# Reading the interface of a minibinder and an Rv3235 family protein

The target is an Rv3235 family protein from Sciscionella, or possibly one domain of it.

Target sequence: MFAIPRPRPRPRRLLAEAPDGEPETGRLGVADPPGADGPGVPAAVRPLDRRFPGQRTLAALLRALLEVLDGRRPLGALGNRAFDGLLAPAVTAGITNRIRTRGFSAERMLTGLAFAMTHRANALEIWGSAREPGSGRTVALAARVELCGDHLPWWCTAFTVLD

The binder is an 82-residue minibinder.

Starting sequence: SLQIYLDLGSFPIHIEIFDEDALNDLIPFIIAVVMFGIDEEDKEFTIEELEKLLEKLKEISPDKYSEAIKSLEYAIKKLKSQ

Co-folded model of the target and the binder:
């Protein structure tokens, strides 16, 4: 039900960090061995600036964009509560134009993502991989999230599928 | 899911893998960020973190991650020669 998008995202931002670690981020080594901190996600997996989305939110964003591209989500979702204004107009326009000119893509499932904060600490550069389940064919994704002004903590300012 | 965090000082990289093969697809991005994004002061720390990642990949599956392992070994060697 697209009209109730929020088992995950809230109106002002996508929520749901990956399984919680400690609130502080910006350091810690490879997740294994995490030491006595416990399993899964070290606290440092989250970005240093709390205004940035965590990795679960980024994964949800990329999955939702892939679902629009393959028709599992209606194109109208780009401008409504599902994304809650977190897409810059250029991203919305680019996706719309791609679907209009090329039609819907094959179904693709997100298989991984990586992201790093830019040296000015005002954006995340995001790299993802997605796979078509039947063929095993993979494609690369690139995206960018930037800190906003006072109305939103962040928004997606670039999204590209490299197919 | 496998989650990896590379603490490169001023340039941390966060990685999440939902399909174990996807790390081979993401390693070129990680290497590009390292080779062009780190400061000289972070080099020894970066080498240590990449070596931990390399060891972890070998422990998980040296066959599955063979291309990622080769790429990391080359990157580490190149960093040490600088």
């Amino acid at each position: 039900m697209f009209a109730i998008p929020r088992p995950r995202p809230r109106p002002r931002r996508l929520l749901a960090e990956a399984p919680d670690g400690e609130p502080e981020t910006g350091r810690l080594g490879v997740a294994d061995p995490p030491g006595a901190d416990g399993p899964g996600v070290p606290a440092a997996v989250r970005p240093l600036d709390r205004r940035f989305p965590g990795q679960r939110t980024l994964a949800a964003l990329l999955r939702a964009l892939l679902e629009v591209l393959d028709g599992r989500r209606p194109l109208g979702a780009l401008g409504n509560r599902a994304f809650d204004g977190l897409l810059a107009p250029a991203v919305t326009a680019g996706i719309t134009n791609r679907i209009r000119t090329r039609g819907f893509s094959a179904e693709r499932m997100l298989t991984g993502l990586a992201f790093a904060m830019t040296h000015r600490a005002n954006a995340l550069e995001i790299w993802g991989s997605a796979r078509e389940p039947g063929s095993g064919r993979t494609v690369a994704l690139a995206a960018r999230v930037e800190l906003c002004g006072d109305h939103l903590p962040w928004w997606c300012t670039a999204f590209t599928v490299l197919d | 899911s496998l989650q990896i965090y590379l603490d490169l000082g001023s340039f941390p990289i966060h990685i999440e893998i939902f399909d174990e093969d996807a790390l081979n697809d993401l390693i070129p991005f990680i290497i590009a960020v390292v080779m062009f994004g780190i400061d000289e002061e972070d080099k020894e720390f970066t080498i240590e973190e990449l070596e931990k990642l390399l060891e972890k990949l070998k422990e998980i599956s040296p066959d599955k991650y063979s291309e990622a392992i080769k790429s990391l070994e080359y990157a580490i060697k190149k960093l040490k020669s600088q």

The site centres on the target's strand from L110 to A116, with nearby strand residues such as W127, a helix carrying Q55 and A59, and several loops. Every structure and binding effect here comes from computation, not experiment. All mutations are in the binder, and each mutant is compared with the running best.

## The second strand and its surroundings

Would a mutant with H to Y at position 14, E to F at 16, I to V at 30 and K to E at 52 lose grip on the target?

Result: No, its predicted grip tightens, and all four mutations carry forward. Binder positions 14 and 16 keep their backbone pairing with the target strand but trade side-chain hydrogen bonds for packing: Y14 gains target L48, and F16 gains target L113 and F115. Positions 30 and 52 make no steady contact, so hydrophobic burial may explain the gain, though no mutation is isolated.

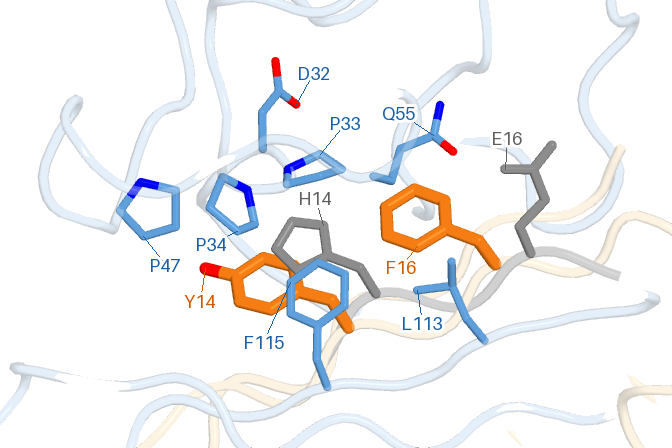
H to Y at position 14 and E to F at 16 near target Q55, L113 and F115, with old side chains gray, new ones orange and target residues blue. In every panel, a dashed line is a polar contact in that particular model; the description keeps to bonds found in a majority of the models.

Is the interaction likely to be reinforced by I to Q at position 4 and D to Q at 19?

Result: No, it is predicted to be badly undermined. Binder D19 forms a salt bridge with target R131, which neutral glutamine cannot do, while I4 only grazes target L14. The mutant cannot be placed reliably, leaving the cause uncertain.

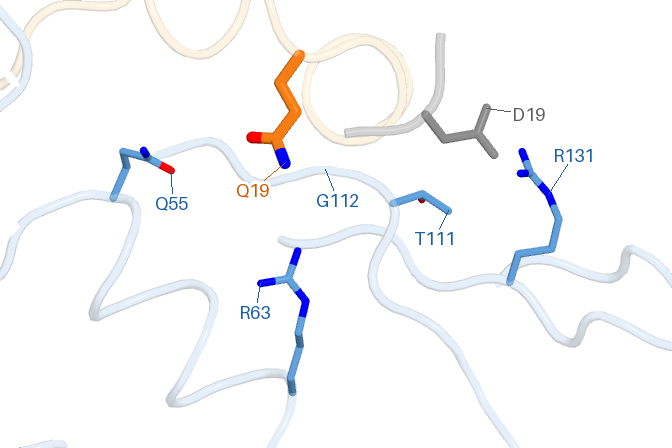
D to Q at position 19, overlaid on the earlier pose near target T111 and R131.

Would I to A at position 17 with K to Y at 56 bind more weakly than the running best, or more strongly?

Result: Far more strongly, the prediction says, and both are kept. Position 17 skims the target either way. The binder's new Y56 rests against target L15, where lysine had no lasting contact, and its F29 adds target F115 and A116. Either mutation could be responsible.

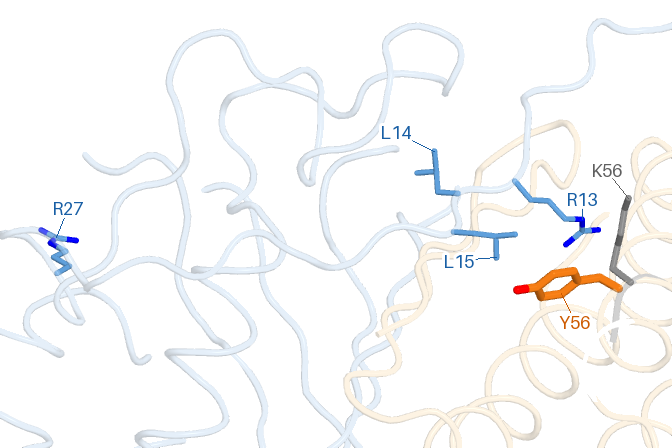
K to Y at position 56, beside target R13, L14 and L15.

What are F to E at position 18 and L to I at 26 likely to do to binding?

Result: They sharply diminish predicted binding. Binder F18 lies against target A59 and L110 through L113, and L26 against target G112 and L113. No trustworthy pose emerges for the mutant, but putting a charge on that largely nonpolar patch is a plausible cost.

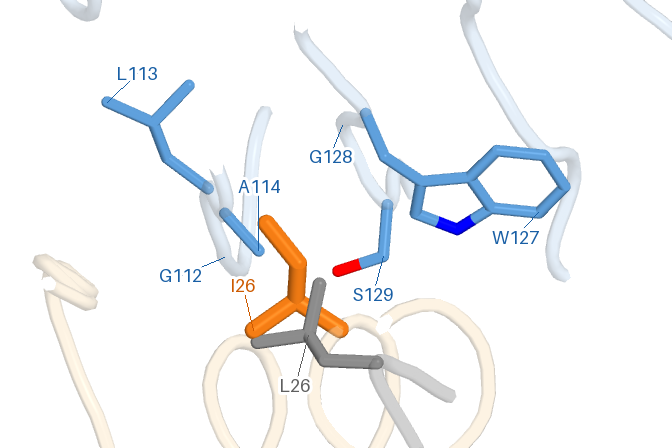
L to I at position 26, overlaid on the earlier pose near target G112, L113 and W127.

## Around the rim

Does L to I at position 2 with D to E at 39 reduce binding?

Result: No, modelled binding increases, and both join the running best. Binder D39 hardly reaches target H119, whereas the longer E39 packs against it and forms a hydrogen bond. That reach may help, although position 2 also changes, losing a faint contact with target L15.

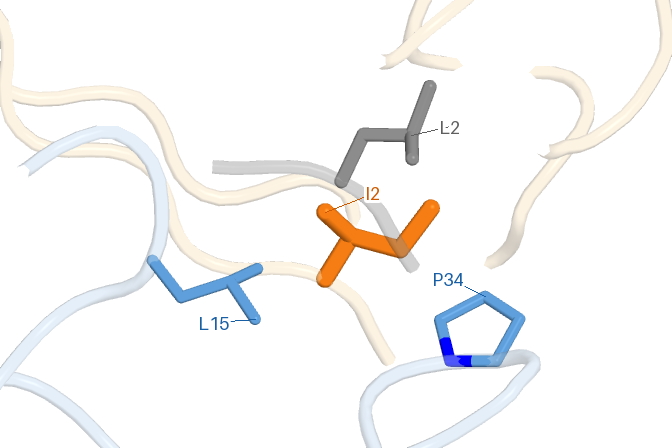
L to I at position 2, with target L15 and P34.

Would you expect P to E at position 28 to destabilise the complex?

Result: Yes, the modelled complex is less stable, so proline stays. Neither residue holds a steady contact from this spot in the binder's first helix. The effect may be indirect: the pose moves, and binder D25 exchanges a hydrogen bond to target W127 for one to S129.

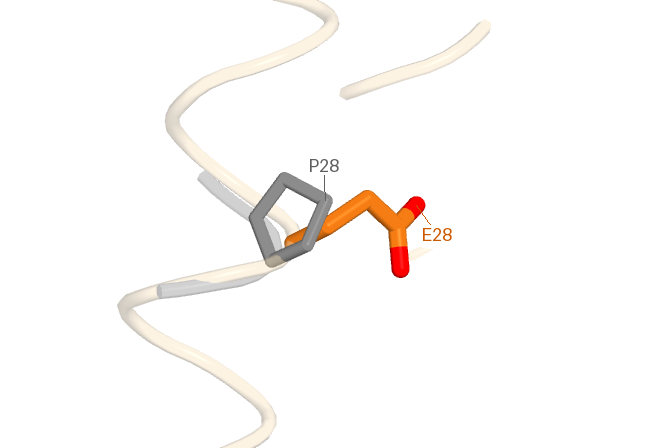
P to E at position 28, with no target residue close enough to draw.

If E to Q at position 49 were made, would the binder lose grip?

Result: No, its computed grip tightens, and Q49 is kept. Neither side chain steadily touches the target from this second-helix position, so direct contacts offer no explanation. As the binder repositions, its F11 gains target M117 and its D7 loses a salt bridge with target R46.

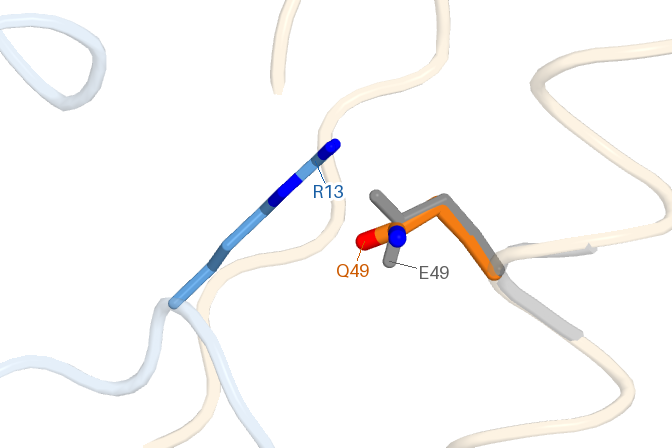
E to Q at position 49 near target R13, with the old binder overlaid on the new pose.

## The target's strands and the H119 loop

Is the interaction likely to be reinforced by F to Y at position 11?

Result: No, it is predicted to be undermined. In a binder loop, F11 lies along target A116, M117, T118 and H119. Tyrosine hydrogen-bonds to H119 but loses the others, suggesting that one polar bond does not repay the lost packing.

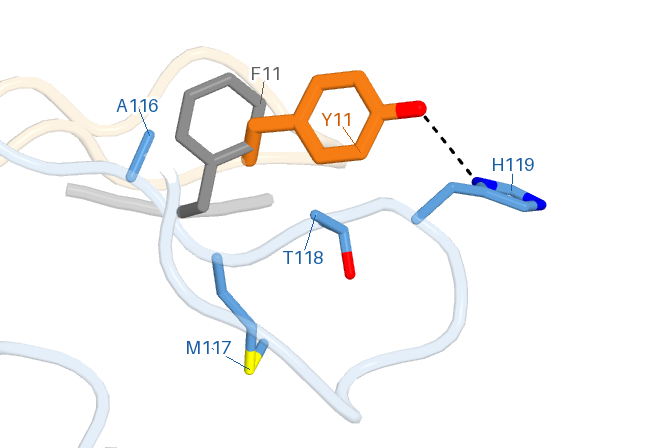
F to Y at position 11, beside target A116 through H119.

Would F to I at position 29 make binding weaker or stronger?

Result: Weaker, by prediction. From the binder's first helix, F29 spans target A114, F115, A116, E125 and W127. Isoleucine instead meets target S129 and A140 in a shifted pose. A short, branched chain seemingly cannot cover the same surface as a flat ring.

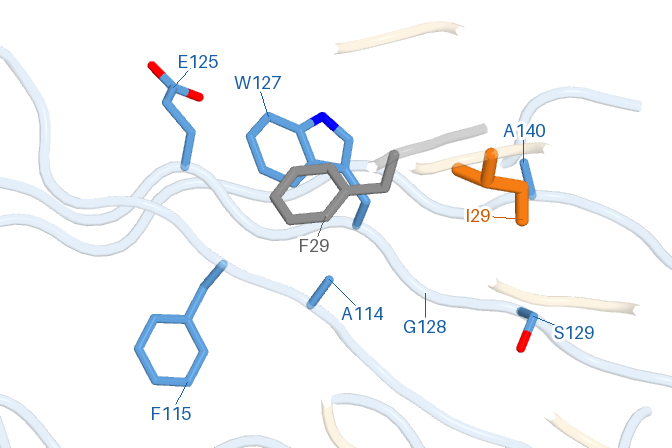
F to I at position 29, with target A114, W127, S129 and A140.

What are F to S at position 11, F to W at 16, D to E at 25 and L to I at 26 likely to do?

Result: They are expected to diminish binding. In the binder, S11 loses the ring's contacts, W16 exchanges target F115 for R56, and E25 gives up the hydrogen bond to target W127. I26 preserves leucine's contacts. The losses cannot be weighed separately.

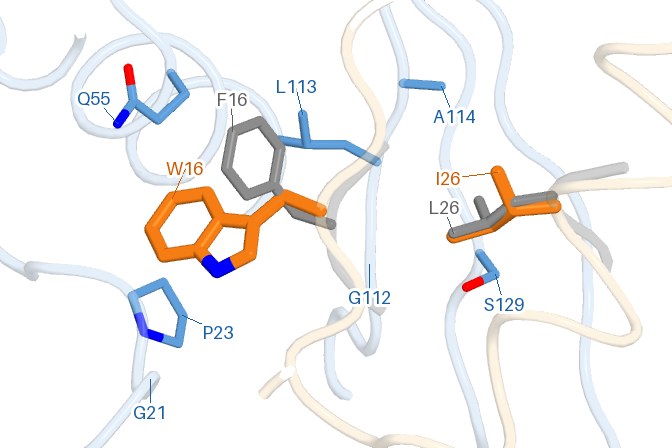
F to W at position 16 and L to I at 26, near target Q55, G112 and L113.

## The binder's helices

Does Y to Q at position 56 reduce binding?

Result: Yes, predicted binding falls greatly. In the running best, Y56 now sits against target P9, R10 and P11. Glutamine instead hydrogen-bonds to the backbone of target L14 and L15 as the pose changes. Aromatic rings pack well on prolines, which may be worth more than those new bonds.

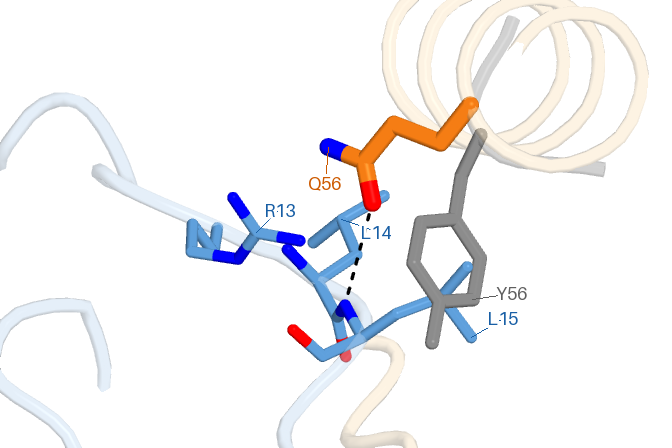
Y to Q at position 56 near target R13, L14 and L15, with the old binder overlaid on the new pose.

Would you expect F to V at position 29 to destabilise the complex?

Result: Yes, severely in the model. Valine retains target W127 and picks up A140 but loses the ring's other partners. It is smaller than isoleucine and fares worse, consistent with a need for broad coverage here.

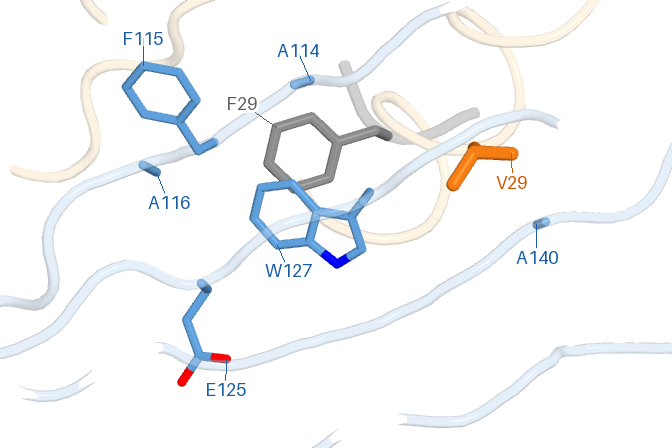
F to V at position 29, with target A114, F115, W127 and A140.

## The binder's loops and their neighbours

Would F to L at position 18 bind more weakly than the running best, or more strongly?

Result: More weakly, as computed. Leucine keeps the backbone hydrogen bond and packing with target T111 but loses A59, L110 and G112. Hydrophobicity alone seems insufficient without the ring's reach.

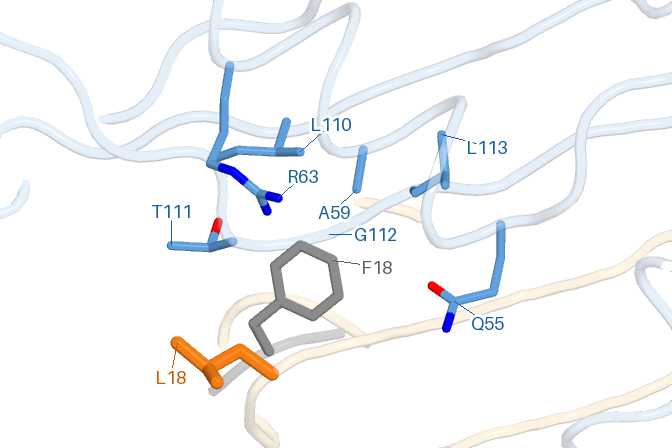
F to L at position 18, with target A59, L110, T111 and G112.

What are S to R at position 1, F to P at 11, D to R at 21 and F to L at 29 likely to do?

Result: They diminish modelled binding. The binder's R1 gains target A18 and P19, but its P11 retains only target M117, and its L29 meets only target A140. Binder R21 also brings positive charge beside target R131. Lost packing and repulsion could both contribute.

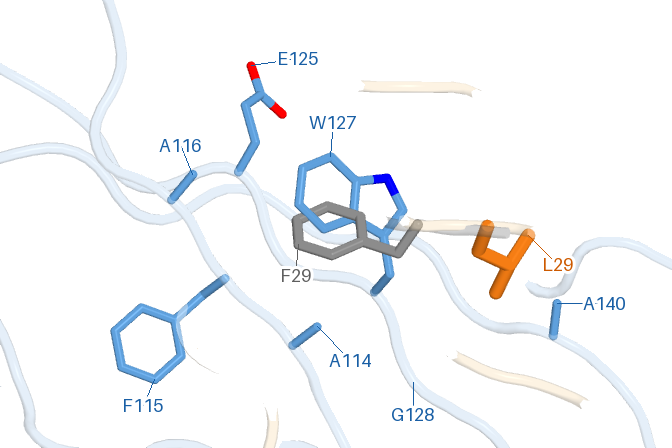
F to L at position 29, with target A114, W127 and A140.

Does D to E at position 7 with D to S at 19 reduce binding?

Result: Yes, computed binding drops steeply. Binder E7 only brushes target R12 and R46, while S19 loses the salt bridge to target R131, which binder D21 takes up. Both mutants that replace D19 fare very poorly, hinting that it matters, though neither isolates it.

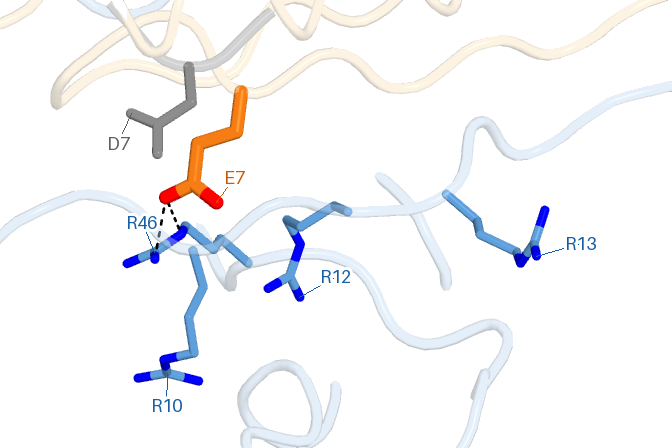
D to E at position 7, with target R10, R12, R13 and R46.

Would you expect P to G at position 12 to destabilise the complex?

Result: No, the complex is predicted to be stabilised, and G12 is kept. Both residues, in the binder's second strand, only graze target F115, A116 and M117, so contacts do not explain the gain. Glycine's flexibility might help the strand settle as the pose moves.

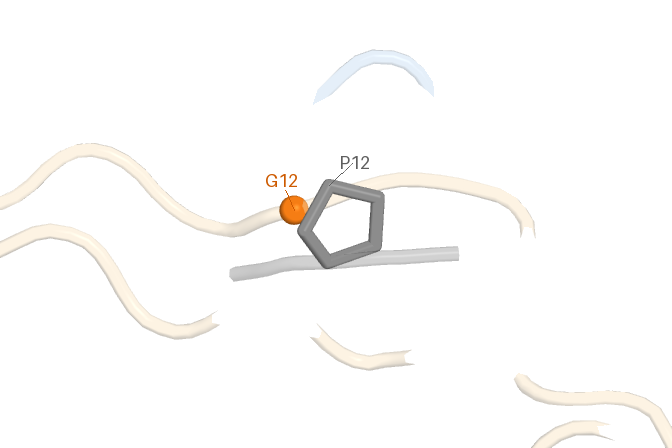
P to G at position 12, with no target residue close enough to draw.

## What this target wants

The mutant carrying G12 is the overall best, with far better predicted binding than the start and a confidently modelled interface.

Final sequence: SIQIYLDLGSFGIYIFAFDEDALNDLIPFVIAVVMFGIEEEDKEFTIEQLEELLEYLKEISPDKYSEAIKSLEYAIKKLKSQ

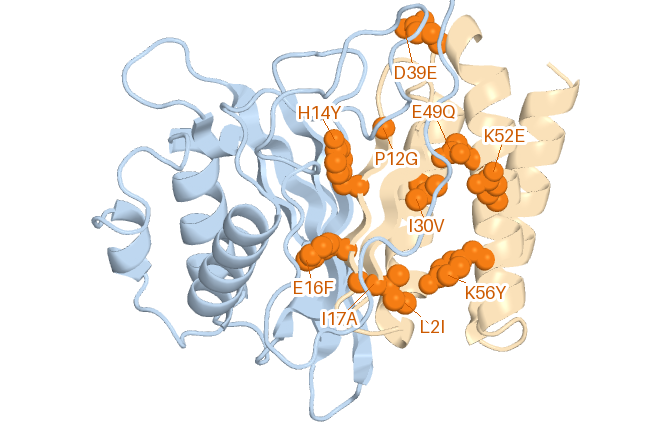
The final complex, with the target pale blue, the binder pale orange and side chains that differ from the start as orange spheres.

The predictions favor a binder that pairs its backbone with the target strand and covers the neighbouring surface with rings. Binder Y14, F16 and F18 hydrogen-bond to the backbone of target F115, L113 and T111, respectively. Alongside them, binder L26 supplies nonpolar packing and D25 bonds to target W127.

Single mutations give the clearest support for phenylalanine at binder positions 11, 18 and 29, and for tyrosine at 56 against the target's proline- and arginine-rich N-terminal stretch. They also favor binder G12, P28 and Q49, possibly for indirect reasons. Evidence for binder Y14, F16, E39 and D19 comes only from combined mutations, and the last two show no steady contact in the final pose.

The predictions argue against shrinking the rings at 18 and 29, adding a hydroxyl at 11, or trading the ring at 56 for glutamine. At those positions, broad aromatic packing appears to count for more than smaller hydrophobic chains or new hydrogen bonds.